# A helical minibinder against ADP-ribosylation factor 1

The starting design was a minibinder of 64 residues, folded into three helices and set against ADP-ribosylation factor 1, a small GTPase, from flowering plants. All structures and outcomes described here were predicted by computation, and none was measured.

Target sequence: MGILFSKMFSSVFGNKEARILVLGLDNAGKTTILYRLQMGEVVSTIPTIGFNVETVQYNNIKFQVWDLGGQTSIRPYWRCYFPNTQAIIYVVDSSDVDRLVIAKDEFHAILEEEELRGAIVLIFANKQDLPGALDDAAVTEALELHKIKNRQWAIFKTSAIKGEGLFEGLDWLSNTLKSGGG

Starting binder sequence: SEEEERKRMINEVVEEWKRKYDKLGLEGYDEDFENARKIFLKNPDKVSPELIAYLFILLALMRQ

Predicted structure:
Amino acid sequence: MGILFSKMFSSVFGNKEARILVLGLDNAGKTTILYRLQMGEVVSTIPTIGFNVETVQYNNIKFQVWDLGGQTSIRPYWRCYFPNTQAIIYVVDSSDVDRLVIAKDEFHAILEEEELRGAIVLIFANKQDLPGALDDAAVTEALELHKIKNRQWAIFKTSAIKGEGLFEGLDWLSNTLKSGGG
Amino acid sequence: SEEEERKRMINEVVEEWKRKYDKLGLEGYDEDFENARKIFLKNPDKVSPELIAYLFILLALMRQ
């Protein structure tokens, strides 16, 4: 299984190490889910400052899950994870408008990091099943995504409860990395 | 053929993920697995084990 699947995966990313950052998920309980799913490599945390990063490595891809609720004092620790990043997946709660306003500035600050230059951005406007959830156009406006320059980005509506939207976003991501990959 | 091998891989990996969810007591995903399987089999050249893994990891994390 591993050899055949590695060859198929290589057609998307080649054989070089690549990193996909996942932002915007609440971190409580996520470490346990990733560990129990037995994804292989290794959860990484810095518990003394409240900064948590969960890393799953499969073949040559690092899938990293972050909690963006961090303070400005821990942003230098984020930079350890920026090199070789090809994509950022940003998951937002579309029903929590107040958090979107707060999250906007942090999100754009991350995109200004030099080592993330060229990384493509996939936004999941999640929790579309909840009353009051903003649609993708409204989330685009709230996060001011129109200000994203010099990189490809896309937003997809998702409802994890209904299992909707994930494949479409991941398909866009895969195609965009193949055609432009940077 | 390579397409048949790819479809076989897809079914195997999806079943592996169903078993992982069962071990965790994650219930209520039967429809999600079957819908995902249909999409994967319709587009086998686009699907790797890693894409399948990330989809089901993200699904579990995002649905809570």

The binder's helix 3 supplied most of the interface, laying Y54, L55, L58 and M62 against a hydrophobic target surface that included F63, V91, F124, L166 and L170. On one flank, helix 1 rested on target L37. On the other, helix 2 met target F167, and binder K46 formed a salt bridge with target D171.

## The flanking helices

The mutation W17H, in helix 1, came out far behind the starting design in the prediction. The tryptophan had rested against target L37, whereas the histidine design could not be placed on the target with confidence. A smaller, more polar ring may have supported this flank, or the binder's own fold, less well. The starting design remained the running best.

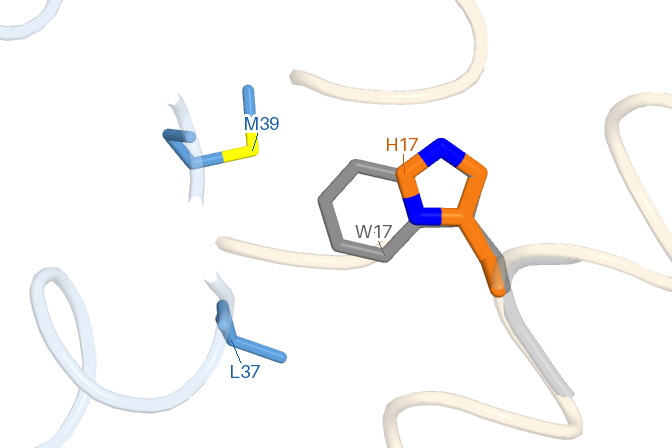
W17H laid onto the earlier design's pose, with the old side chain in gray, the new one in orange, and target L37 and M39 in blue. These views use one predicted model apiece and draw its polar contacts as dashes; the text follows the consensus of the predictions, so the two can differ.

With I39Y, in helix 2, predicted binding was about the same. Tyrosine lay against target F167 as isoleucine had, and binder A36 joined it. Binder F40 and L51 lost that ring, however, and the salt bridge from K46 to target D171 disappeared. Gains and losses may have cancelled, and the mutation was not kept.

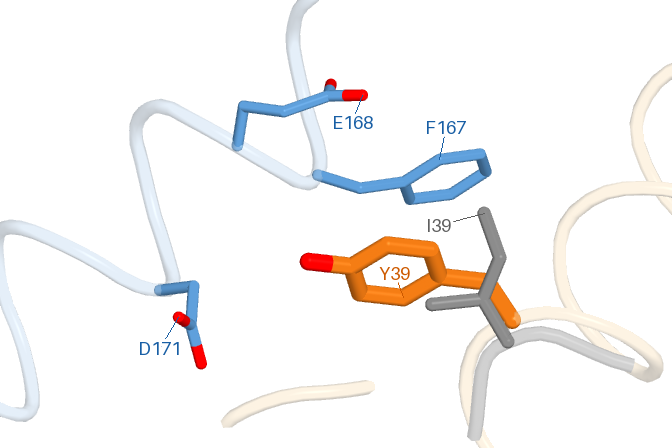
I39Y with target F167, E168 and D171.

## Helix 3 and the loop before it

Y54L, in helix 3, was expected to enhance affinity greatly. Tyrosine had contacted target I61 and F63; leucine kept F63 and reached target I89 and L170. The binder shifted as well, bringing its M9, W17 and E50 against target F9, Y58 and F13, respectively, while its L51, L58 and L59 gave up some contacts. A compact side chain without a hydroxyl probably let the helix settle better into this nonpolar surface. The design became the running best.

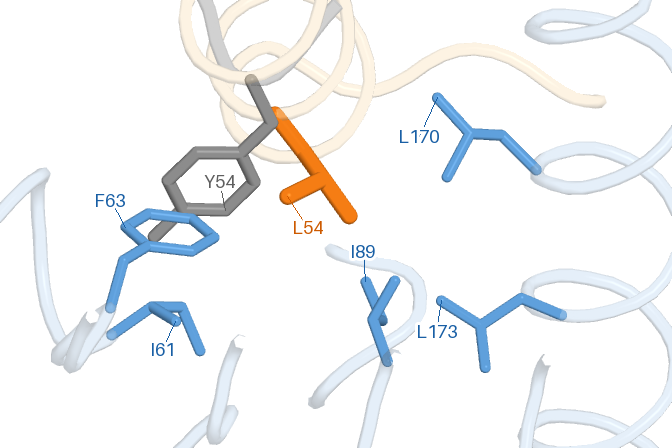
Y54L with target I61, F63, I89, L170 and L173.

Adding D45E, in the preceding loop, left the prediction essentially unchanged. Either acidic side chain only grazed target K178, so the extra methylene brought no steady charge pairing. Aspartate was retained.

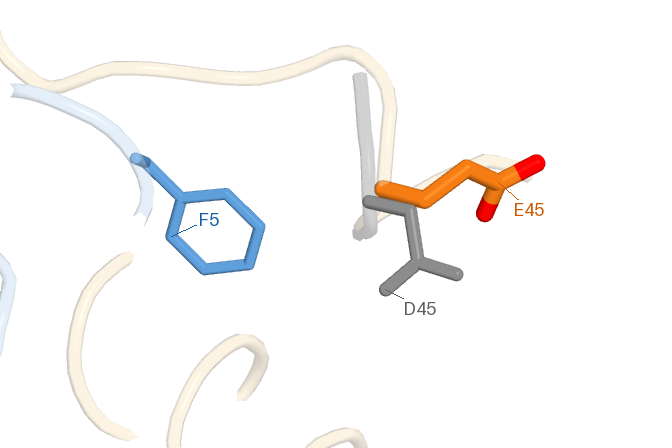
D45E with target F5.

Predicted binding became much weaker with M62Q, near the end of helix 3. Methionine had lain among target V91, F124, N126, A160 and L166. Glutamine stayed with N126 and A160 and made a hydrogen bond to the backbone of target S159, but it lost the more hydrophobic partners. Binder F40, L58 and R63 also lost contacts. The amide's hydrogen bond apparently could not repay the loss of nonpolar packing, and methionine stayed.

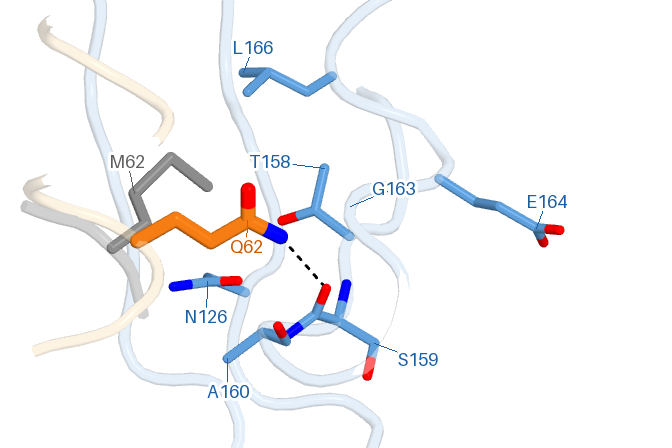
M62Q with target residues including N126, S159, A160 and L166.

L58I, a turn earlier in the helix, came out behind the running best in the prediction. Leucine had touched target V22 and L170, while isoleucine met target I89 instead. Since the two are isomers, shape was the likely cause: isoleucine branches next to the backbone, which restricts its orientation and suits a helix less well. The mutation was dropped.

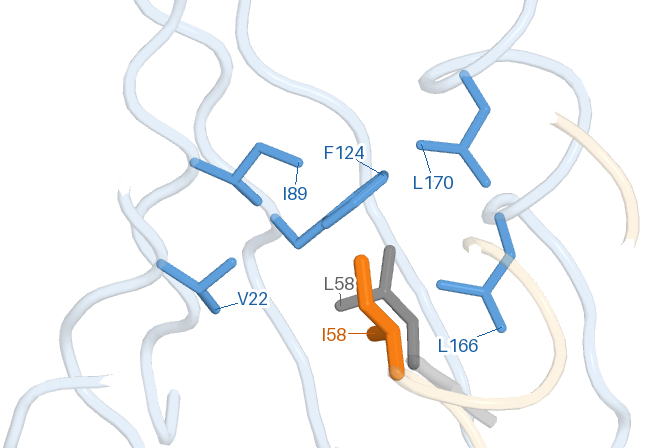
L58I with target V22, I89, F124, L166 and L170.

For L55Y, also in helix 3, predicted binding was stronger. Tyrosine kept the leucine's contacts with target F167 and L170 and added target L166. Binder N43 and L51 came against target F167, and K46 against target D171, although binder L59 and M62 lost target L166 and L58 lost target V22. The broad ring plausibly covered this patch more fully. The design, now carrying Y54L and L55Y, became the running best.

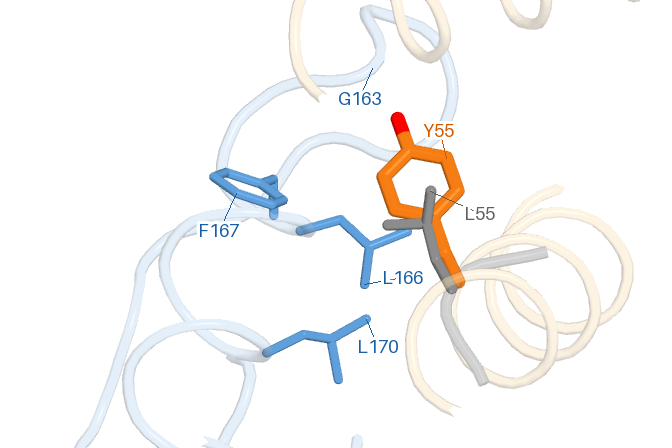
L55Y with target G163, L166, F167 and L170.

## The ends of the chain

E2Y, at the start of helix 1, came out level with the running best in the prediction and was not kept. Neither glutamate nor tyrosine made lasting contact with the target, so the new ring had no evident partner.

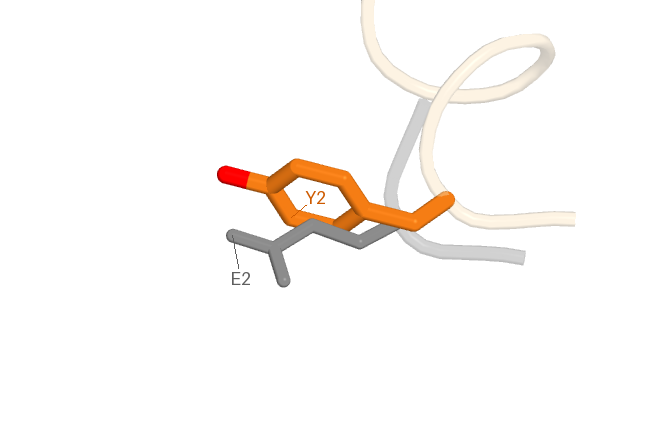
E2Y, with no target residue close enough to be drawn.

At the opposite end, Q64I was expected to leave affinity much as it was. Glutamine had leaned on target I33, whereas isoleucine only brushed target K127. The terminal contact therefore seemed to contribute little, and glutamine remained.

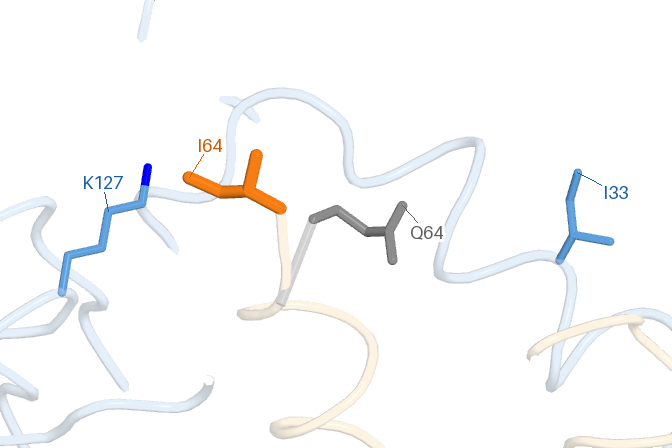
Q64I with target I33 and K127.

## Around target Y58 and F167

W17F made no appreciable difference to predicted binding. Tryptophan had contacted target L37 and Y58, and phenylalanine contacted target M39 and Y58. Binder E16 gained a hydrogen bond to target Y58, while binder E50 lost target F13. Taken with W17H, which was made in the starting design, this suggested that the position needed a hydrophobic ring more than the indole in particular. Tryptophan was retained.

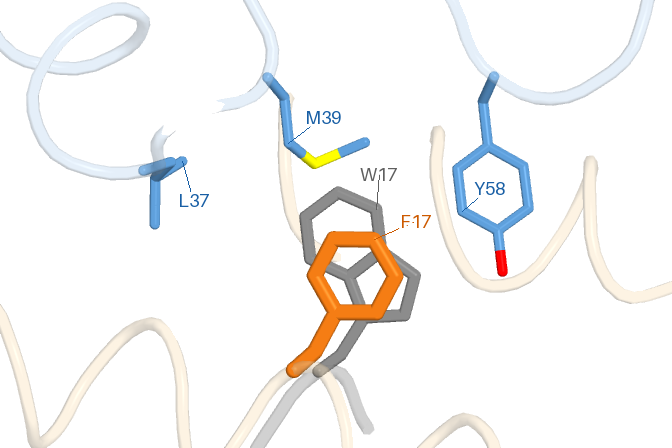
W17F with target L37, M39 and Y58.

F40V, in helix 2, was expected to reduce affinity sharply. Phenylalanine had sat against target F167, but valine had no stable contact with the target, and binder N43 lost F167 too. Renewed contacts of binder L58 with target V22 and of L59 with target L166 did not compensate. Valine was probably too short to replace the pairing of aromatic rings, and it may also have supported the helix less well. The running best kept F40.

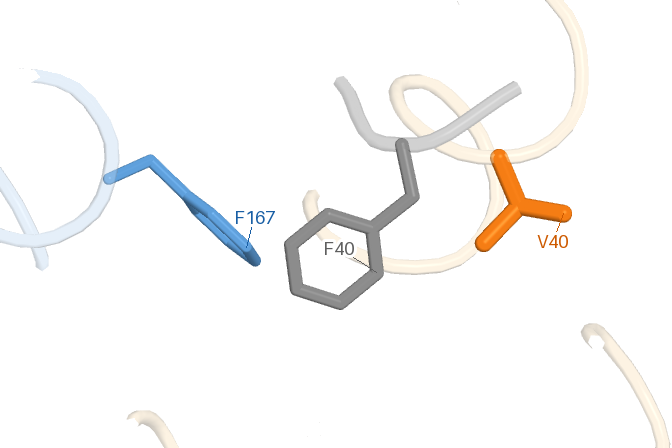
F40V with target F167.

The loop mutation V47L finished about even in the prediction. Both side chains lay against target F167. Binder L51 moved from target F167 and L170 to S174, binder E16 gained a hydrogen bond to target Y58, and binder E50 lost target F13. This edge seemed able to accommodate either aliphatic residue, and valine stayed.

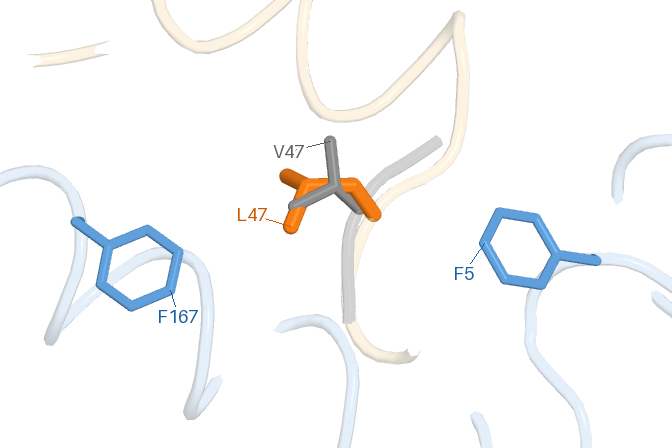
V47L with target F5 and F167.

## Beside the target's N-terminal helix

With E5L, in helix 1, predicted binding held steady. Glutamate had only skimmed target F5 and M8, and leucine did the same while also grazing target F9. These neighbours were hydrophobic, but presumably too distant to reward a nonpolar replacement. The mutation was set aside.

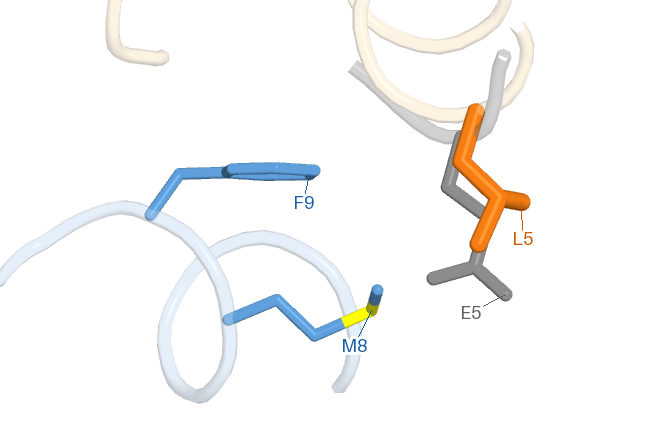
E5L with target M8 and F9.

E12I, farther along helix 1, came out neither ahead nor behind in the prediction. Contact with target F5 was marginal before and after, so isoleucine probably buried little additional surface. Glutamate was kept.

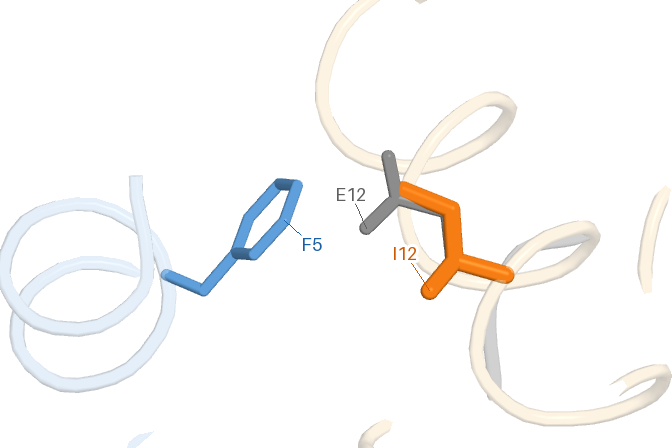
E12I with target F5.

S48G, just before helix 3, had little effect on expected affinity. Serine had lightly touched target F9 and V12, glycine lightly touched target F5, and binder E50 lost target F13. Neither the missing hydroxyl nor the freer backbone appeared to matter much, and the mutation was not carried forward.

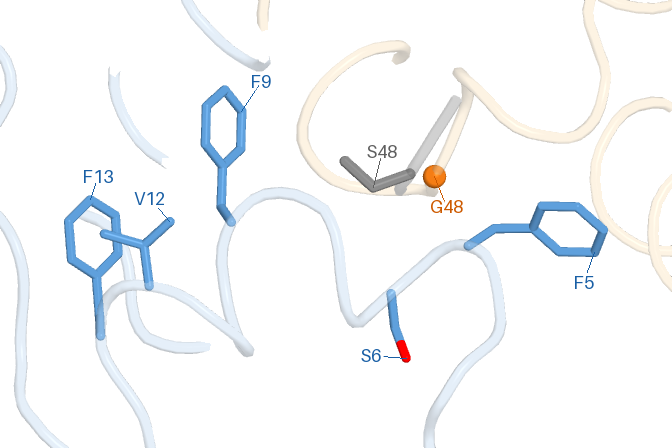
S48G with target F5, S6, F9, V12 and F13.

## Against the target's sheet

L58M gave about the same predicted binding as the running best. Leucine, which in this background contacted target L166 and L170, gave way to a methionine that reached target V22, I89, F124 and L166. Binder M62 also gained target T158. The wider contacts did not explain the unchanged result. Set beside the earlier L58I, it suggested that the site accepted hydrophobic side chains without a branch next to the backbone. Leucine was retained.

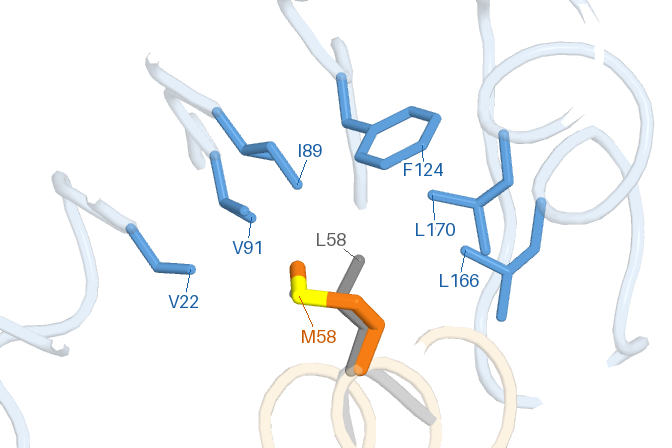
L58M with target V22, I89, V91, F124, L166 and L170.

## The interface as a whole

The best design overall carried Y54L and L55Y. It came out far ahead of the starting design in the prediction, and its interface was modelled with confidence.

Final binder sequence: SEEEERKRMINEVVEEWKRKYDKLGLEGYDEDFENARKIFLKNPDKVSPELIALYFILLALMRQ

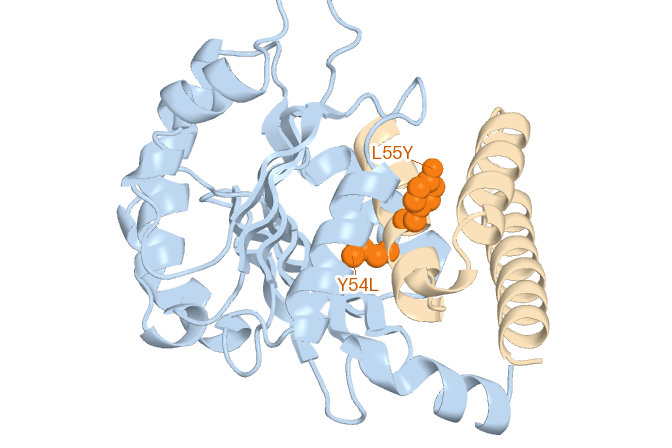
The final complex, with the target in pale blue, the binder in pale orange, and the side chains changed by Y54L and L55Y as orange spheres.

The predictions favored a hydrophobic helix 3 with a particular shape at each position. Leucine suited binder position 54, against target F63, I89 and L170, while tyrosine suited position 55, across target L166, F167 and L170. Opposite exchanges thus helped at adjacent sites. Position 58 accepted leucine or methionine, and position 62 favored methionine. On the flanks, the predictions favored phenylalanine at binder position 40, against target F167, and tryptophan or phenylalanine at position 17, beside target Y58.

The mutations tried at the chain ends, in the loop and beside the target's N-terminal helix changed little. The choices to avoid, by these predictions, were a bulky tyrosine at binder position 54, the more polar histidine at 17 or glutamine at 62, and the β-branched valine at 40 or isoleucine at 58.